Minibinder substitutions against a Babesia DUF866 domain-containing protein

The target was a DUF866 domain-containing protein from Babesia.

Target sequence, possibly a single domain: MVLFGLYVRVQMENVKELRVPEGHYWTFCLKESTGDESRDFVTISDENLIDTGNTRNVVHGYISFKESNRHGTVTIKSVKDVTQSAITESDTFTCIGAFDCRGVEITKWYPRGGYQVVCESGTVISDVEFDASGAWVGFDEAAGAAVSVMDLAYELRTL

Starting binder, the first baseline: SEEIRALIREVAENNLRDPETREIFERFALRYLELLAEGPVDLEALAKEYLAGLSAPEAKALAYNAKVIAERQ

The predicted pose of the binder on its target:
């Protein structure tokens, strides 16, 4: 079992916070821990439960590997004093998700979309999506100002 | 194209365990892409048509995965 933390750093302009909404869909590349097989574009959410036959052992991702006949699981976790539901500071890595990985490792994260931006004015912009360069630009009508979240970088750290 | 079908199969295999659900997803995703080539698509309405036999969380997950495929186009 490996608990991964996803640490994300952005540069925000006129943005109070970048929020990760409840039920957010995380998109990863997963690699078998003891093998060579990888599975790309695996999407998981804590709204999408996978039954493993034990009601206390709910998982959010389940991968069966063809070559080894082994399986891996991913479970989304909240870690007290570590995982945050929002990034509130530019240029500082914030842990925005934690993932209990068994039999798999996370090798890549695809930021994609579904975020919320809270502007400095208090305006909330939903369905925020990063482009391929790790950037998003919007407009805050209340403030009459452009807003942005850019220079996205991430690290996958063991917790 | 064969490339699109291969991508749909990859996403289905990586995200769905049940063969019947995979087959439903493949038909749904192909139809979504066909319609999208002709203009904007109401994905929610299409999902209700094709995914009616699934639970609401399952249908939402499949619709989300179809968007992954469309974005990679």
């Amino acid at each position: 079992m490996v608990l991964f933390g996803l640490y994300v750093r952005v540069q925000m302009e006129n943005v109070k916070e970048l929020r990760v909404p409840e039920g957010h869909y995380w998109t990863f590349c997963l690699k078998e821990s003891t093998g060579d097989e990888s599975r790309d574009f695996v999407t998981i959410s804590d709204e999408n439960l996978i039954d493993t036959g034990n009601t206390r052992n709910v998982v959010h991702g389940y991968i069966s590997f063809k070559e080894s006949n082994r399986h891996g699981t991913v479970t989304i976790k909240s870690v007290k004093d570590v995982t945050q539901s929002a990034i509130t500071e530019s240029d500082t890595f914030t842990c925005i998700g934690a993932f209990d990985c068994r039999g798999v490792e996370i090798t890549k994260w695809y930021p994609r979309g579904g975020y919320q931006v809270v502007c400095e004015s208090g305006t909330v912009i939903s369905d925020v999506e990063f482009d391929a360069s790790g950037a998003w630009v919007g407009f805050d009508e209340a403030a009459g100002a452009a807003v942005s979240v850019m220079d996205l970088a991430y690290e996958l750290r063991t917790l | 194209s064969e490339e699109i079908r291969a991508l749909i199969r990859e996403v289905a295999e990586n995200n769905l365990r049940d063969p019947e659900t995979r087959e439903i997803f493949e038909r749904f995703a192909l139809r979504y892409l066909e319609l999208l080539a002709e203009g904007p698509v109401d994905l929610e309405a299409l999902a209700k048509e094709y995914l009616a036999g699934l639970s609401a969380p399952e249908a939402k997950a499949l619709a989300y995965n179809a968007k992954v495929i469309a974005e990679r186009q």

All structures and binding effects here were predicted by computation, and none was measured experimentally.

1. R17→W, in a binder loop, ranked far lower than the baseline. The arginine had rested against target Y62, whereas the tryptophan candidate could not be placed reliably on the target. A rigid, bulky ring may fit poorly in a space that suited a flexible, charged chain.

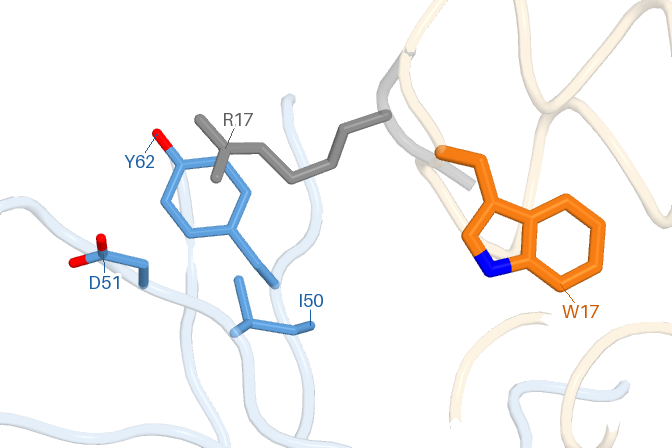
R17→W overlaid on the baseline pose, with the old side chain in gray, the new one in orange and target I50, D51 and Y62 in blue. Dashes in these pictures mark polar contacts in a single prediction; the discussion ignores those that don't recur across predictions.

2. N15→A, in binder helix 1, was expected to reduce affinity sharply. The asparagine had hydrogen-bonded to the backbone of target F41 and T43 and to the T43 side chain. Alanine's methyl group cannot make these bonds to the target strand, which probably explains why no dependable complex emerged.

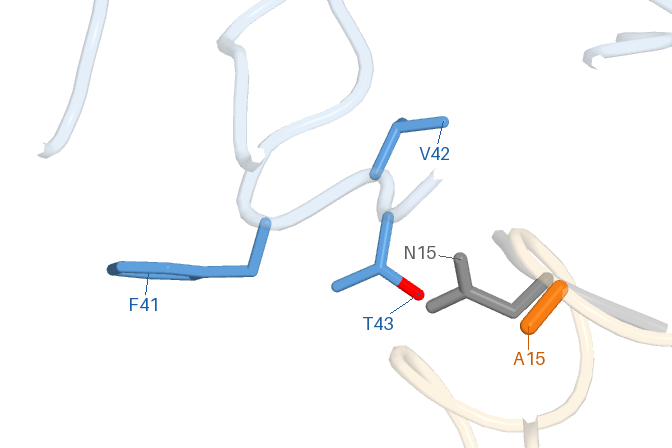
N15→A overlaid on the baseline pose, beside target F41, V42 and T43.

3. With R17→L in the binder loop, predicted affinity was far lower than for the baseline. Leucine might in principle replace arginine's contact with target Y62, but the binding mode became uncertain. Together with the tryptophan result, this suggested that hydrophobic surface cannot stand in for arginine's reach and polar tip.

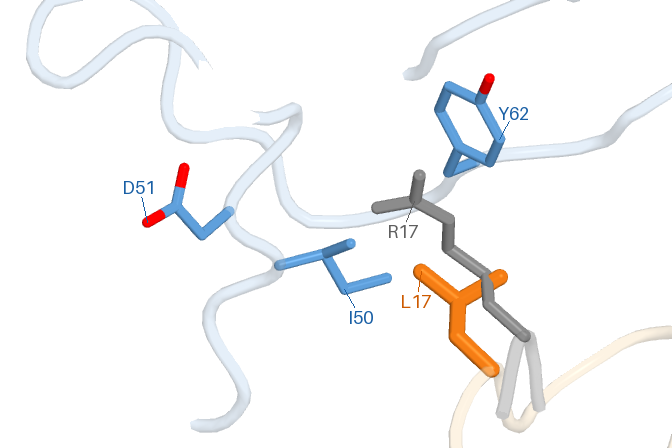
R17→L with target I50, D51 and Y62.

4. Y64→K, in binder helix 4, was far inferior to the baseline by the score. The tyrosine had lain against target Y25, T43 and R112, with hydrogen bonds to R112 and the Y25 backbone. The lysine candidate had no well-defined placement, plausibly because it gave up both ring and hydroxyl and brought a positive charge near R112.

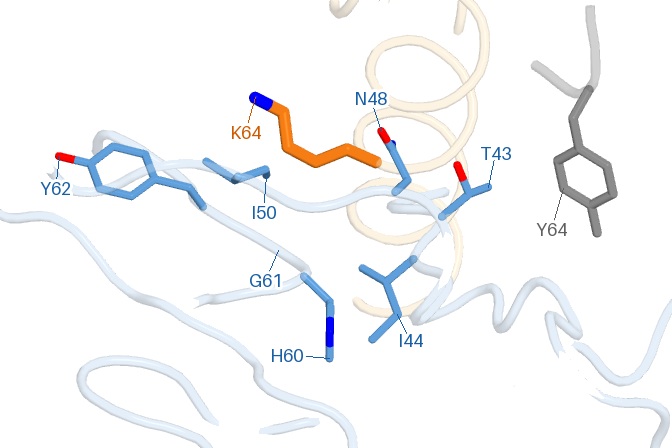
Y64→K overlaid on the baseline pose, among target residues including T43, N48, I50 and Y62.

5. R72→Q, near the end of binder helix 4, was expected to enhance affinity greatly. Glutamine lay against target F41 as arginine had, and binder L7 now met that ring too. Better enclosure of F41, or less positive charge near target R112, may have helped, although the small change in contacts did not fully explain so large a gain. This candidate became the baseline.

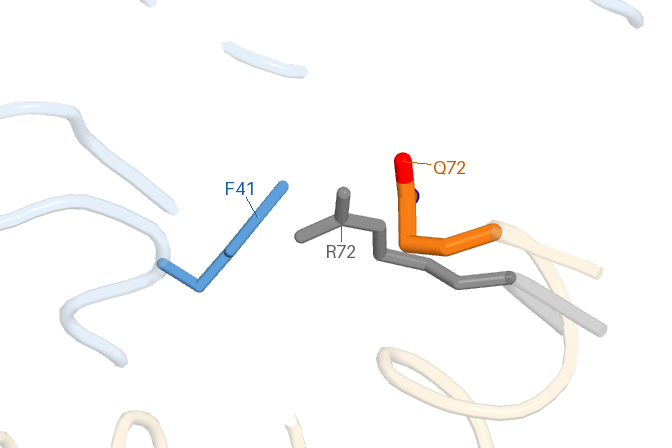
R72→Q next to target F41.

6. E71→V, in binder helix 4, ranked about level with the baseline and was not kept. The glutamate had formed a salt bridge with target R112 while sitting near the like charge of target E129. Valine simply leaned on R112. Elsewhere, binder V11 reached target F41 and binder Q72 hydrogen-bonded to R112, while binder Y64 and V68 lost their packing against that arginine. The gains and losses may have cancelled.

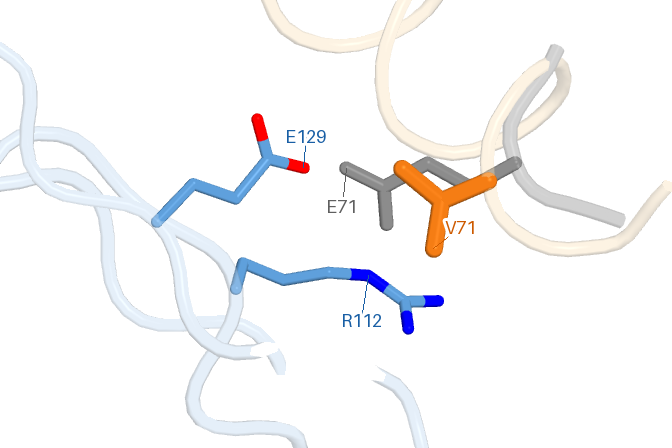
E71→V with target R112 and E129.

7. For N15→L, in binder helix 1, predicted affinity was much lower. No reliable bound arrangement was found once the asparagine that bonded to target F41 and T43 was gone. Leucine is close to asparagine in size and shape, so the missing amide was the likelier cause than a change in volume.

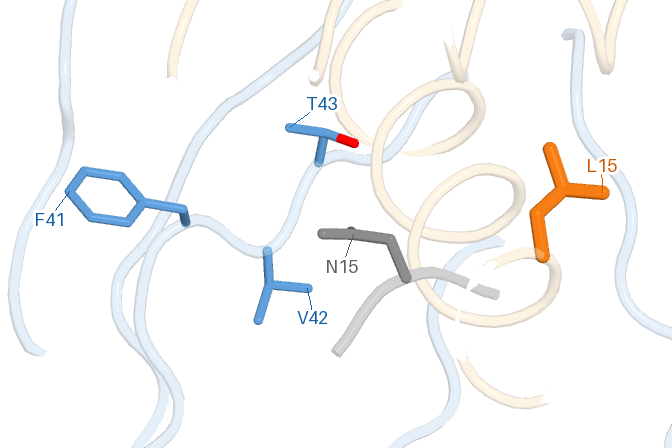
N15→L superimposed on the baseline pose, with target F41, V42 and T43.

8. N15→M ranked far below the baseline, and its position on the target was unresolved. Methionine is more flexible than leucine, but it too lacks the amide that bonded to target F41 and T43. Exposed backbone groups generally need polar partners when buried, which may be why flexibility did not help.

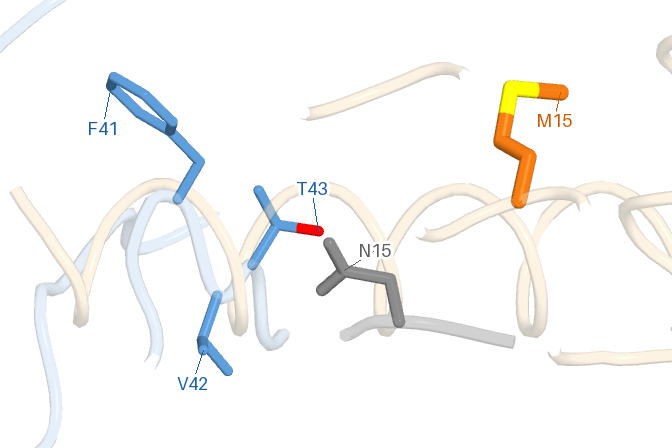
N15→M superimposed on the baseline pose, with target F41, V42 and T43.

9. V68→D, in binder helix 4, was inferior by the score. Aspartate retained valine's contacts with target F41 and R112 and added a salt bridge to R112. Binder E10, V11 and N14 gained contacts with target R39, F41 and V42, respectively. However, binder L7 left F41, and binder K60 lost both its contact with target Y25 and its salt bridge to target E47. The new charge pair apparently did not repay this rearrangement.

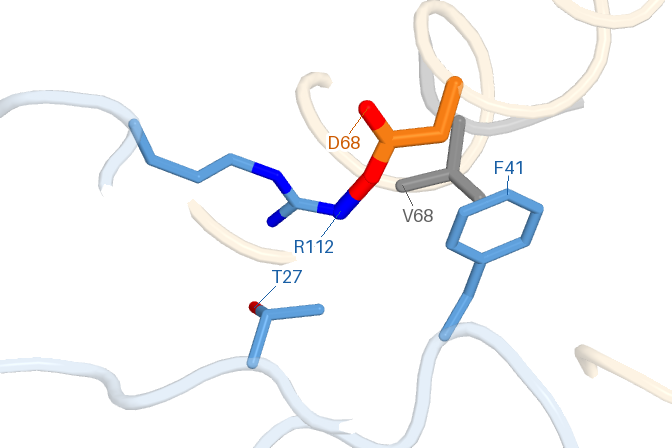
V68→D with target T27, F41 and R112, the old binder overlaid on the new pose.

10. E71→Y, in binder helix 4, left predicted affinity essentially unchanged and was not carried forward. In place of the salt bridge to target R112, tyrosine lay against R112 and target E129 and hydrogen-bonded to the latter. As with valine, binder Q72 gained a hydrogen bond to R112 while binder Y64 and V68 stopped packing against it. Position 71 seemed to trade one set of contacts for another of similar worth.

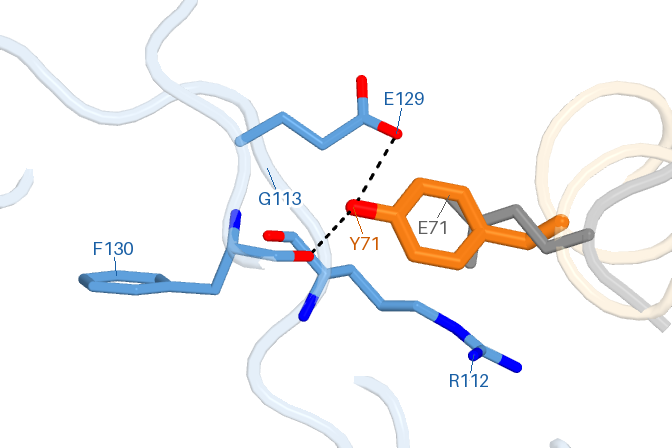
E71→Y with target R112, G113, E129 and F130.

11. K60→R, in binder helix 4, ranked higher than the baseline. Lysine had touched target Y25 and formed a salt bridge with E47 in a target loop; arginine kept only the salt bridge. Its broad guanidinium group may pair more favorably with the carboxylate, though the contacts alone did not show why it did better. The baseline now carried R72→Q + K60→R.

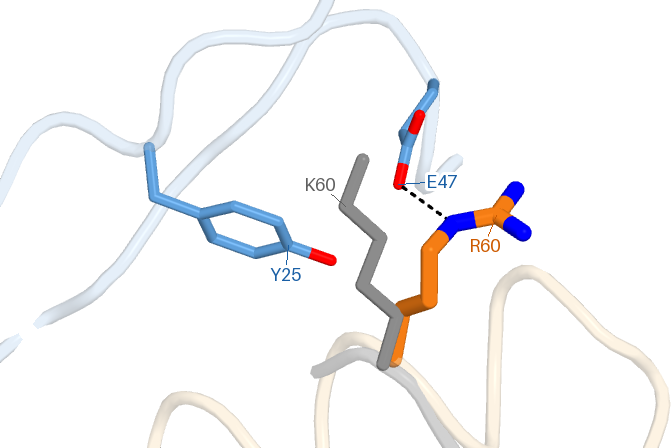
K60→R with target Y25 and E47.

12. N15→L, repeated on the updated baseline, was again expected to reduce affinity severely. Here the binder's asparagine had nestled against target V42 as well as bonding to target F41 and T43, and leucine gave no trustworthy complex. The gain at binder position 60 evidently could not offset losing those hydrogen bonds.

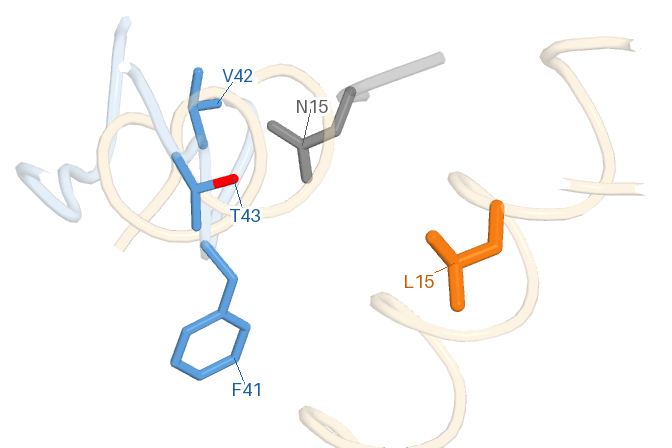
N15→L overlaid on the updated baseline pose, beside target F41, V42 and T43.

13. N14→Y, in binder helix 1, was far inferior by the score. The asparagine had lain along target R39, hydrogen-bonding to it and to the backbone of target D40. With tyrosine, the binder had no convincing placement. The large ring probably could not reproduce the short polar links to this strand.

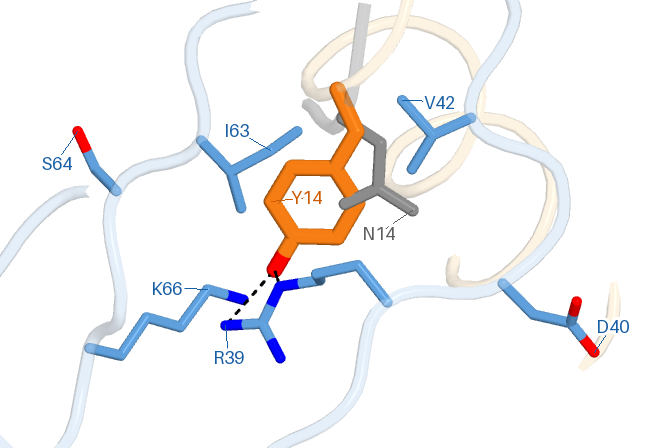
N14→Y among target residues including R39, D40, V42 and K66.

14. With R60→Q in binder helix 4, predicted affinity was far lower. The salt bridge to target E47 disappeared, and glutamine only grazed target Y25. Since both lysine and arginine had paired with E47, a positive charge appeared to matter here more than polarity alone.

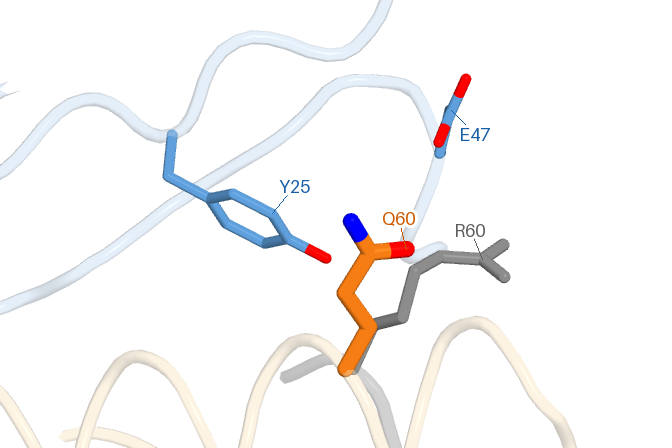
R60→Q with target Y25 and E47.

15. N65→G, also in binder helix 4, ranked much lower than the baseline. Asparagine had hydrogen-bonded to target T43, whereas glycine made no lasting contact. Target Y25 gained a hydrogen bond with the backbone of binder P57 and a contact with binder R60, but these did not compensate. The lost bond and glycine's tendency to loosen helices may both have contributed.

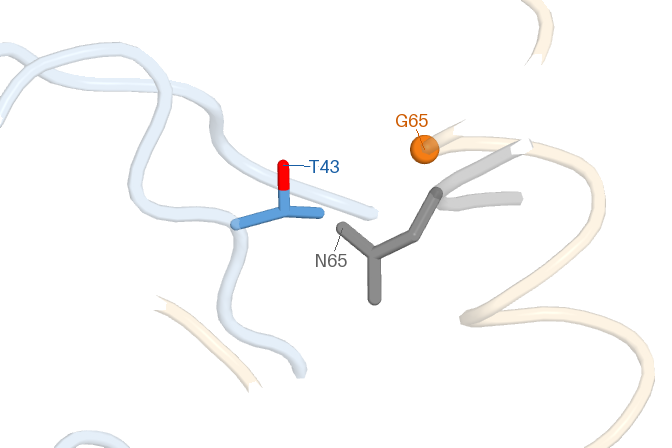
N65→G next to target T43.

16. E10→K, in binder helix 1, was expected to reduce affinity. Both side chains merely brushed target D40, so the charge reversal produced no salt bridge. Binder Y64 picked up a hydrogen bond to the backbone of target Y25. These contacts did not account for the decline.

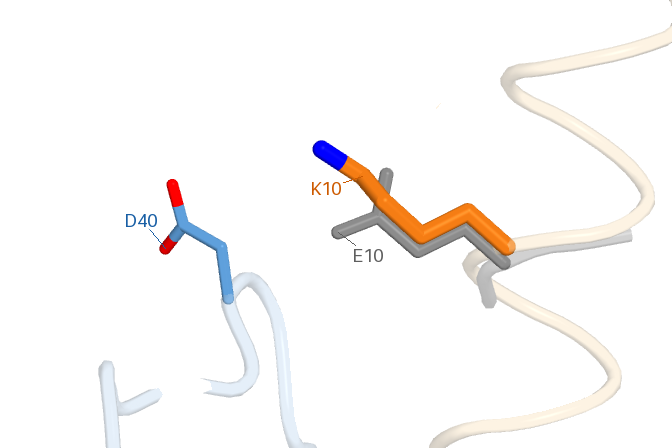
E10→K next to target D40.

17. A61→F, in binder helix 4, was superior to the baseline by the score and was kept. Alanine had contributed only a hydrogen bond from its backbone to target Y25. Phenylalanine instead spread its ring against target Y25, T43 and N48, probably filling space that the methyl group had left open.

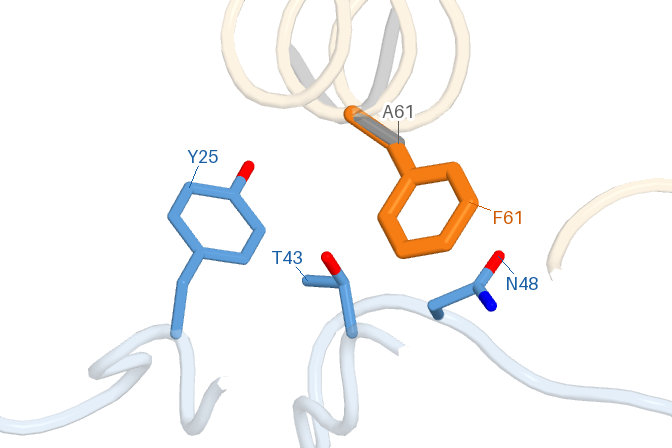
A61→F with target Y25, T43 and N48.

The best design overall carried K60→R + A61→F + R72→Q. It ranked far higher than the starting binder, and its interface was predicted with confidence.

Final sequence: SEEIRALIREVAENNLRDPETREIFERFALRYLELLAEGPVDLEALAKEYLAGLSAPEARFLAYNAKVIAEQQ

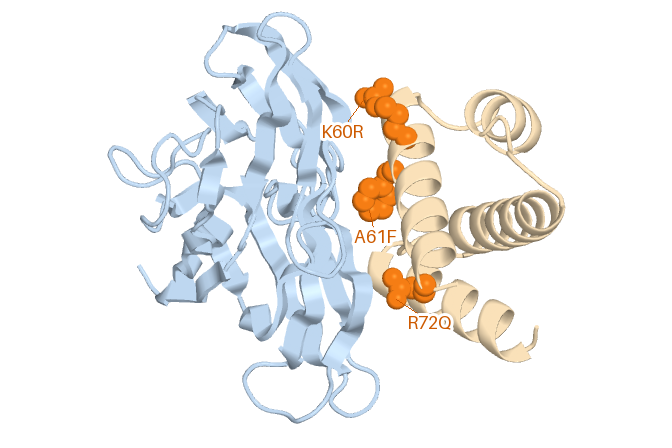
The whole final complex, with the target in pale blue, the binder in pale orange and the side chains of K60→R + A61→F + R72→Q as orange spheres.

The predictions favored a binder that met the target strand from R39 to T43 with short amide side chains: N14 for target R39 and D40, N15 for the backbone of target F41 and T43, and N65 for the T43 side chain. Around these, they favored aromatic rings at binder positions 61 and 64, over target Y25 and T43, and uncharged binder residues (L7, V68 and Q72) around target F41. Binder position 60 did best with a positive charge facing target E47, preferably arginine. Arginine was also preferred at binder position 17, where in the final design it lay against target Y62 and bonded to the backbone of target D51. Binder position 71 accepted glutamate, valine or tyrosine about equally.

On the binder, the predictions disfavored hydrophobic or aromatic replacements at 14, 15 and 17, lysine at 10 or 64, glutamine at 60, glycine at 65, aspartate at 68 and arginine at 72. An added salt bridge or hydrogen bond did not by itself raise predicted affinity when existing contacts were displaced.